# Antibody substitutions against a Hyphomicrobiales host-attachment protein

The target was a protein required for attachment to host cells, from Hyphomicrobiales, possibly just one domain of it: MKDSIRLKHDGWVVVADGNKALFLTNAGTEHHPNLTVFRKETQDNPPNREQTSDRPGRLSDGPQGHRSAVQEADWHALAEDDFAADLAEMLYKRAHKGKFDEIVLVAAPSVLGQVRKHLHKEVSDRIIAEIDKDLTNHPVDRIEKLVFGG

The starting binder was an antibody Fv: VH: QVQLQESGPGLVKPSETLSLTCTVSGYSISFIPTLGWIRQPPGKGLEWIGSIDLYGDTDYNPSLKTRVTISVDTSKNQFSLKLSSVTAADTAVYYCARLRRRWDRLLGRFYAYFDIWGQGTMVTVSS VL: QSALTQPPSASGSPGQSVTISCTGTSSDVRDTDYISWYQQHPGKAPKLMIYEVSKRPSGVPDRFSGSKSGNTASLTVSGLQAEDEADYYCSSWTSSDRLVFGGGTKLTVL

Structure prediction before any mutation:
């Protein structure tokens, strides 16, 4: 990917992590981009994580930490793959209906790898750039700077 | 958690239209879900009826296609099944279920499965 | 008609392993490589036990496993327990974008 991304008007930027995605469209031009959010998606994935406010404990609450740690890691990886597959299916339906012609994907490398496993050619042919950063918690103006080289 | 609940009349007269609603609650992902309808006659196996996504795109079992309409009301997270011209052969438990659809990049094909099912509602077709 | 054939019944004693087969035509099994398995207790809704051949959803014990060889997919239930007595259905997504279920297997725990 080059230092300067040119995204046409109505092109998409999708910023994702393992359980949420932010969908932005370029309401400006390719030379003067202006990203606006049009959709946010969140998977209700780890129930204890949200309710326990990032407590380091485990669901099993177990001194059987080896099995519990392996089981927790398996749940997390399966949940991220499920979210990545859902994202890929949503992008396919939108690409197939002509809702975007160009897209930039922004996610951590592991999430990008999971999404690629499920991407149909109709979506992958529209990807003009991939940025391997987790920006889901950044304000739109920071996302815009990082995507377009600001 | 995502929950699915079927509702509708338990008794329908022959030649009339069977009409059911599936209400989705607790869904934390607002991606376009696809919902399927499946039925099971008493003592028999499962039969897929059809599916619909939130854009309204449907896919029907060819054996039922001429009698089936599936629709969606995205504002209420509700899906509906109508089966016209029913006979006693349409007596069954009717389930709604969430369909997860995946593209298999290696095979170049879609595949799907139902990961969350409603409890089912019995519909009897009788005069 | 359905390309997925299951034995109508299977049985095993507590603690043993039982394998349930699901055999299809080349077009319904060989082409897809993917079979799902559902468990259904009497009067209850089906529950997904295995998807994408061998993956287990949250809450399914690891004594349930899935595999595929050639035109046959298999569900293996090891360490058989009384609560495993149920009907089991395989399914696949056909090339015509249609889900097909097998005829079902009644598993009896002896």
């Amino acid at each position: 990917m080059k230092d300067s991304i040119r995204l046409k008007h109505d092109g998409w930027v999708v910023v994702a992590d393992g359980n949420k995605a932010l969908f932005l469209t370029n309401a400006g031009t390719e030379h003067h981009p202006n990203l606006t959010v049009f959709r946010k998606e969140t998977q209700d994935n780890p129930p204890n994580r949200e309710q326990t406010s990032d407590r380091p404990g485990r669901l099993s609450d177990g001194p059987q930490g080896h099995r519990s740690a392996v089981q927790e890691a398996d749940w997390h990886a399966l949940a991220e793959d499920d979210f990545a597959a859902d994202l890929a299916e949503m992008l396919y339906k939108r690409a197939h209906k002509g809702k975007f012609d160009e897209i930039v994907l922004v996610a951590a490398p592991s999430v990008l790898g999971q999404v690629r496993k499920h991407l149909h050619k109709e979506v992958s042919d529209r990807i003009i750039a991939e940025i391997d950063k987790d920006l889901t918690n950044h304000p739109v103006d920071r996302i815009e700077k990082l995507v377009f080289g600001g | 958690q995502v929950q699915l609940q079927e509702s509708g009349p338990g008794l329908v007269k022959p030649s009339e239209t069977l009409s059911l609603t599936c209400t989705v609650s607790g869904y934390s992902i607002s991606f376009i879900p696809t919902l399927g309808w499946i039925r099971q006659p008493p003592g028999k196996g499962l039969e897929w009826i059809g599916s619909i996504d939130l854009y309204g795109d449907t896919d029907y079992n060819p054996s039922l296609k001429t009698r089936v309409t599936i629709s969606v009301d995205t504002s209420k997270n509700q899906f509906s099944l109508k089966l016209s011209s029913v006979t006693a052969a349409d007596t069954a438990v009717y389930y709604c279920a969430r369909l997860r659809r995946r593209w298999d990049r290696l095979l170049g094909r879609f595949y799907a499965y139902f990961d969350i099912w409603g409890q089912g509602t019995m519909v009897t077709v009788s005069s | 008609q359905s390309a997925l054939t299951q034995p109508p019944s299977a049985s095993g004693s507590p603690g043993q392993s039982v394998t349930i087969s699901c055999t299809g035509t080349s077009s319904d099994v060989r082409d897809t490589d993917y079979i799902s398995w559902y468990q259904q207790h009497p009067g209850k809704a089906p529950k997904l036990m295995i998807y994408e051949v061998s993956k287990r959803p949250s809450g399914v014990p690891d004594r349930f496993s899935g595999s595929k060889s050639g035109n046959t997919a298999s569900l293996t239930v090891s360490g058989l327990q009384a609560e495993d007595e149920a009907d089991y259905y395989c399914s696949s997504w056909t090339s015509s974008d249609r889900l097909v279920f097998g005829g079902g297997t009644k598993l009896t725990v002896l």

The site centred on a helical stretch with acidic D82, D86 and E89, hydrophobic F83, L87 and M90, and basic K93, R94 and K97. Around it lay W75, a strand carrying R39 and E41, and the segment from R116 to H120.

Antibody residues carry H: for heavy or L: for light and are numbered sequentially along each chain; unprefixed residues belong to the target. All structures and binding effects here were predicted, and nothing was measured. Each trial was compared with the parent sequence, meaning the best design up to that point.

## The light chain and the Y92 patch

Trial 1 changed Y to F at position 51 of the light chain, and computed binding went down. L:Y51, a framework residue, had only grazed L78 and D82, yet without its hydroxyl the complex could not be placed reliably. Such faint contacts did not explain the loss.

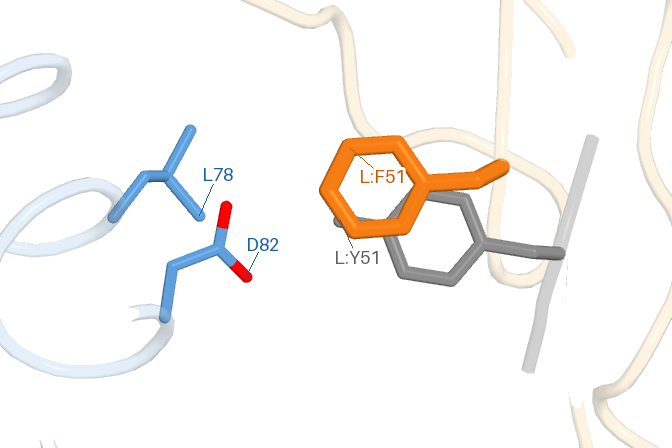
Y to F at L:51 near L78 and D82, with the old side chain gray, the new one orange and target residues blue. Throughout, dashed lines are the polar contacts of just the one model drawn; the text follows the consensus of the predictions, so the two can differ.

In trial 2, F to L at position 110 of the heavy chain sent computed binding sharply down. H:F110 in CDR-H3 had rested against Y92 and H120, while the variant had no dependable pose. Leucine is also hydrophobic, but probably could not replace a flat ring against these aromatic neighbours.

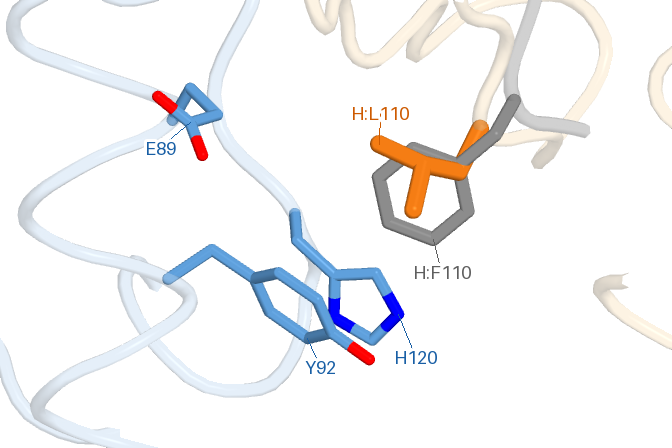
F to L at H:110, with E89, Y92 and H120.

Trial 3 substituted S to Y at position 58 of the light chain, and computed binding went up. In CDR-L2, L:S58 had touched only W75; tyrosine kept that contact and also reached N48. The ring plausibly covered surface that serine left open. L:Y58 joined the parent sequence.

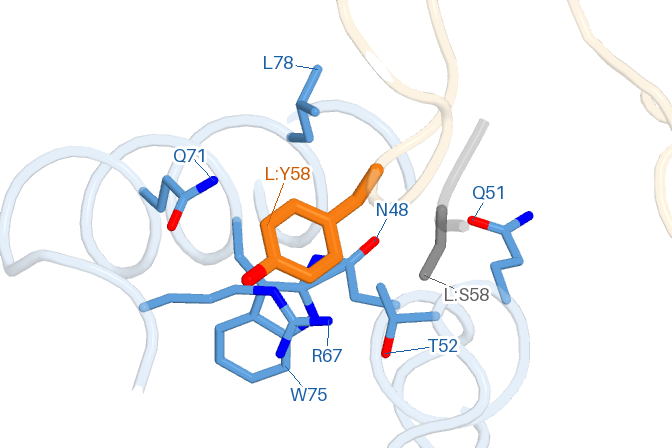
S to Y at L:58, with N48, W75 and surrounding target residues.

With L to W at position 99 of the light chain, trial 4 lowered computed binding. Neither side chain made a consistent target contact from this CDR-L3 position, but the pose moved. H:Y27 gained a hydrogen bond to D86, the salt bridge to E89 passed from H:R101 to H:R102, and H:Y55 lost its packing on K97. The added bulk apparently acted indirectly.

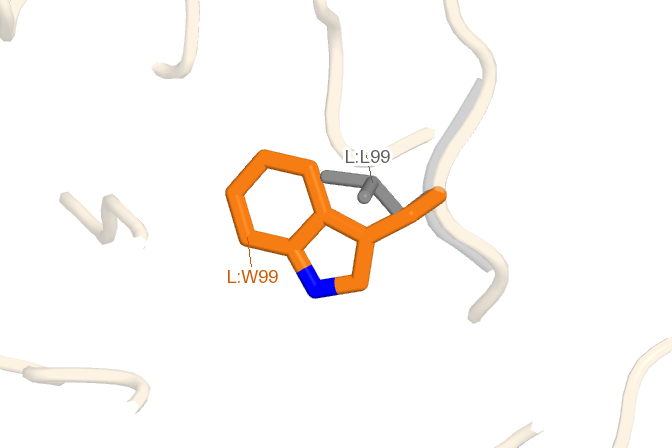
L to W at L:99, with the old binder laid onto the new pose and no target residue close enough to draw.

Trial 5 tried F to Y at position 110 of the heavy chain, and computed binding fell steeply. No trustworthy pose remained to replace the packing of H:F110 on Y92 and H120. Together with the leucine result, this suggested a snug site that suited an aromatic ring but not an added hydroxyl.

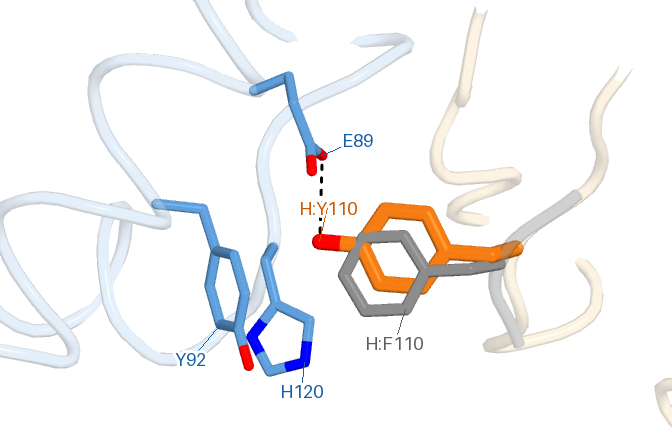
F to Y at H:110, with E89, Y92 and H120.

## The heavy-chain loops

Computed binding went down in trial 6, with Y to N at position 55 of the heavy chain. H:Y55 in CDR-H2 had lain against K93, R94 and K97 and hydrogen-bonded to R94. Asparagine kept that bond and added one to the K93 backbone, but no longer packed against R94. Lysine and arginine have long aliphatic stems, which a ring probably covered better.

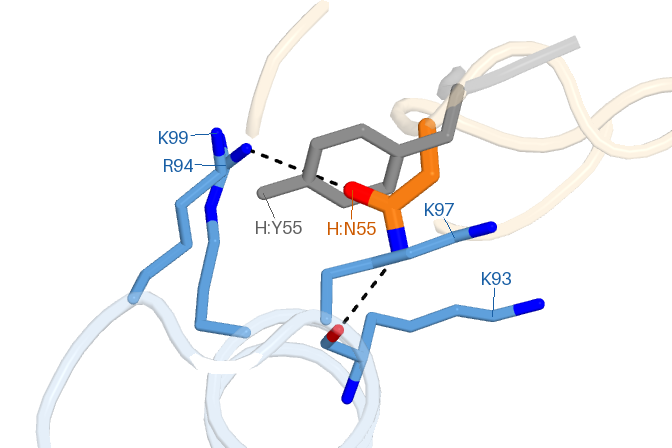
Y to N at H:55, with K93, R94, K97 and K99.

Trial 7 made the substitution R to K at position 100 of the heavy chain, which raised computed binding. H:R100 in CDR-H3 had packed on D82 and formed salt bridges with D82 and D86; lysine concentrated both packing and charge pairing on D86. The slimmer cation may have fitted better, though the contacts alone did not account for the gain. H:K100 was carried forward.

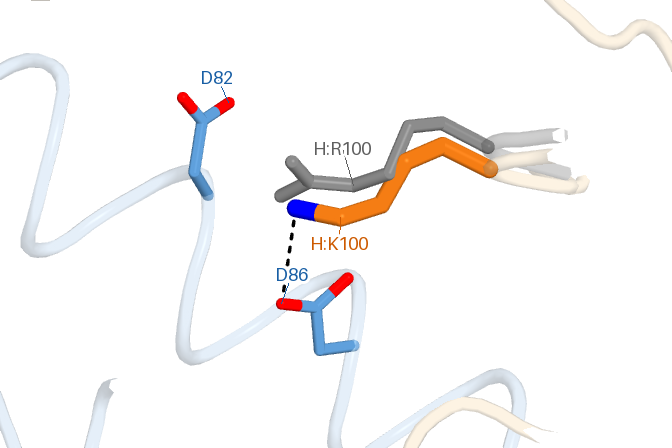
R to K at H:100, with D82 and D86.

For trial 8, F to H at position 31 of the heavy chain, computed binding dropped a long way. H:F31 in CDR-H1 had nestled among E41, F83, D86, L87 and M90, whereas histidine merely brushed E41. The pose shifted, taking H:S30 off R39 and H:Y55 off K99. A smaller, polar ring seemed poorly suited to this largely hydrophobic patch.

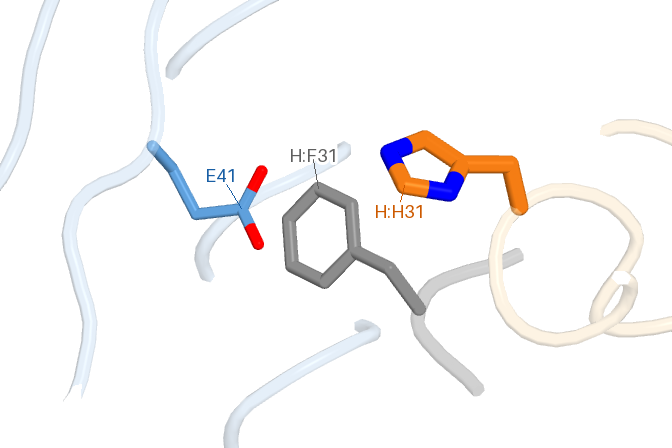
F to H at H:31, with E41 and the old binder laid onto the new pose.

In trial 9, R to Y at position 98 of the heavy chain drove computed binding far down. H:R98, at the base of CDR-H3, had formed a salt bridge with the loop residue D44. Tyrosine only skimmed D86, and in the altered pose H:V2 also left D44. The charge pair had probably helped hold this edge in place.

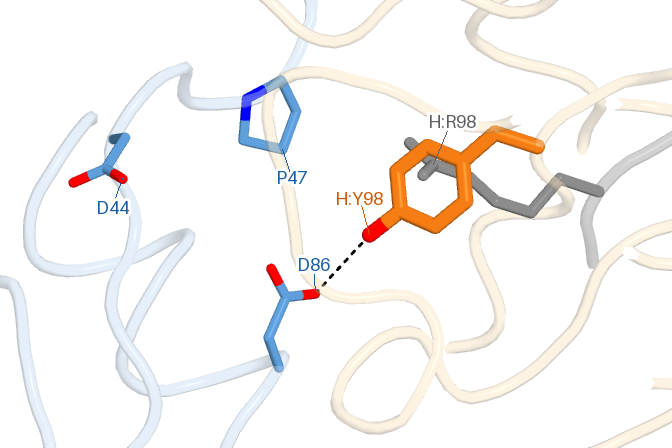
R to Y at H:98, with D44, P47 and D86.

Trial 10 changed S to L at position 30 of the heavy chain, and the fall in computed binding was large. H:S30 in CDR-H1 had hydrogen-bonded to R39 and, through its backbone, to R94. With leucine the pose became uncertain, presumably because a bulkier side chain with no hydroxyl did not suit this polar spot.

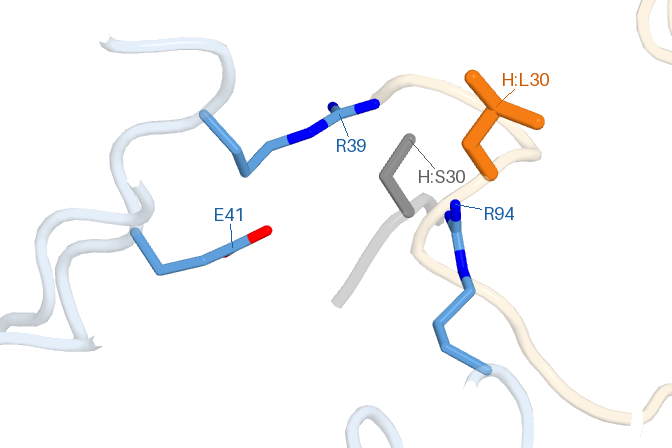
S to L at H:30, with R39, E41 and R94.

R to M at position 105 of the heavy chain reduced computed binding in trial 11. Both side chains leaned on K117 from CDR-H3, so the contacts offered no clear reason. Methionine preserved much of arginine's reach, but not its charge or its ability to donate hydrogen bonds.

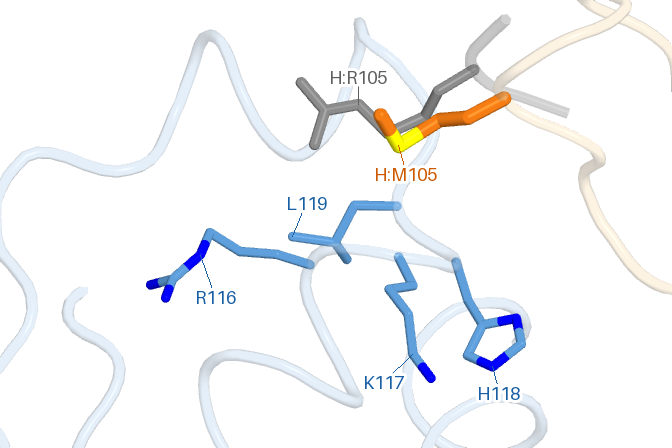
R to M at H:105, with R116, K117, H118 and L119.

In trial 12, K to N at position 100 of the heavy chain took computed binding down heavily. H:K100 had packed and paired with D86, and the asparagine variant gave no credible pose. Since arginine had also formed salt bridges here, the acidic patch appeared to need a long, positive side chain.

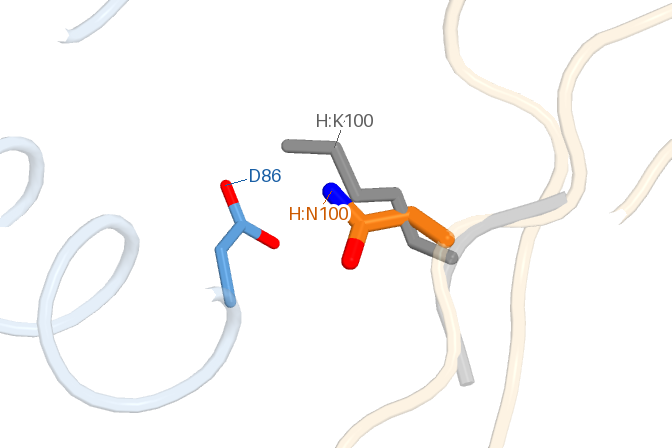
K to N at H:100, with D86 and the variant laid onto the earlier design's pose.

Trial 13, S to T at position 30 of the heavy chain, left computed binding about level. Threonine reproduced the hydrogen bonds to R39 and R94, although H:Y55 lost its hydrogen bond and packing with R94. Set beside leucine, this pointed to a preference for a small hydroxyl side chain. The parent sequence kept serine.

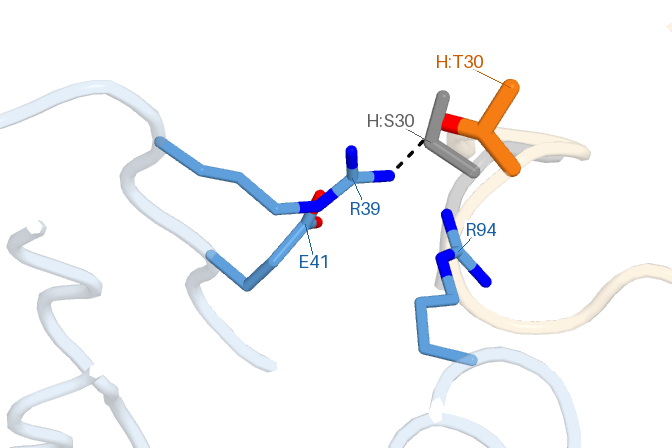
S to T at H:30, with R39, E41 and R94.

## Around W75 and K93

Trial 14 substituted Y to W at position 58 of the light chain, and computed binding declined. L:Y58 had packed against W75; tryptophan did too, and additionally touched Q51. More contact was therefore not enough, and tyrosine may simply have matched the space better than either serine or tryptophan.

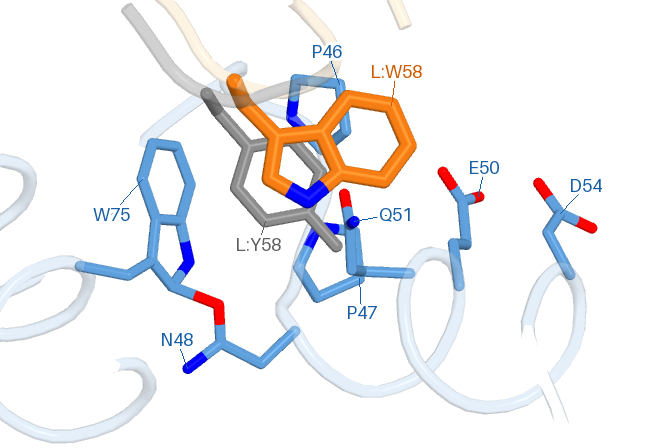
Y to W at L:58, with Q51, W75 and surrounding target residues.

With L to Q at position 35 of the heavy chain, computed binding rose in trial 15. Neither residue at this CDR-H1 position touched the target consistently. Elsewhere, H:P33 and H:L54 gained packing on K93, while H:Y55 gave up its hydrogen bond and packing with R94. Glutamine may have adjusted how the loops sat. H:Q35 entered the parent sequence.

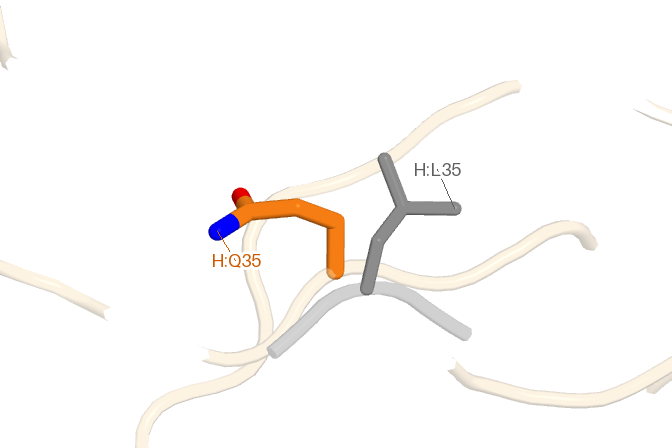
L to Q at H:35, with no target residue close enough to draw.

Trial 16 changed Y to Q at position 55 of the heavy chain, and computed binding went down. H:Y55 now lay along K93, K97 and K99. Glutamine hydrogen-bonded to the K93 backbone but retained packing only on K97. As with asparagine, a new polar bond apparently did not make up for the missing ring.

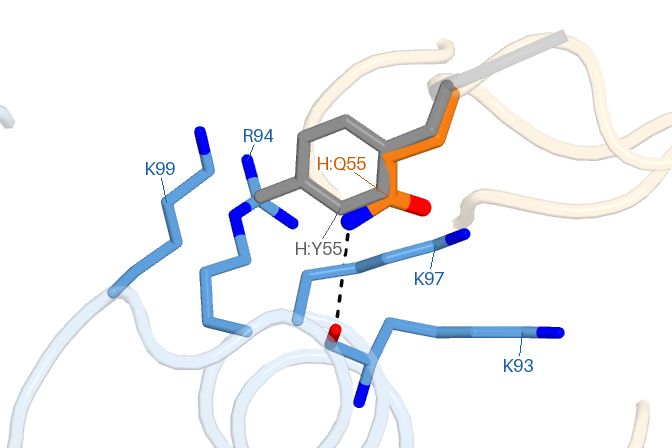
Y to Q at H:55, with K93, R94, K97 and K99.

## What the target wanted

The best design combined L:Y58, H:K100 and H:Q35. Its computed binding was far above that of the start, and its interface was predicted with confidence.

Final sequence: VH: QVQLQESGPGLVKPSETLSLTCTVSGYSISFIPTQGWIRQPPGKGLEWIGSIDLYGDTDYNPSLKTRVTISVDTSKNQFSLKLSSVTAADTAVYYCARLKRRWDRLLGRFYAYFDIWGQGTMVTVSS VL: QSALTQPPSASGSPGQSVTISCTGTSSDVRDTDYISWYQQHPGKAPKLMIYEVSKRPYGVPDRFSGSKSGNTASLTVSGLQAEDEADYYCSSWTSSDRLVFGGGTKLTVL

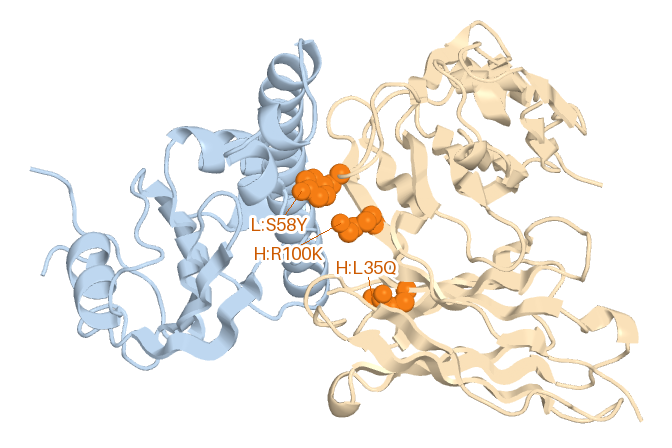
The final complex, with the target pale blue, the binder pale orange and the side chains that differ from the start as orange spheres.

The predictions favored phenylalanine at H:31 against F83, L87 and M90, and at H:110 against Y92 and H120. Tyrosine was preferred at H:55 along the lysine stems and at L:58 beside W75, and H:30 suited serine or threonine facing R39.

Acidic patches favored long cations: H:R98 at D44, and H:K100, which paired with both D82 and D86 in the final model. H:R101 and H:R102 also met acidic residues, while H:D53 and H:D57 paired with K93 and K97, though none of these was substituted. For less obvious reasons, the predictions also preferred H:Q35, H:R105 and L:Y51.

The substitutions to avoid, by these predictions, were those that neutralized the tested cations, replaced the interface aromatics even with close relatives, or put leucine at H:30 or tryptophan at L:58 or L:99.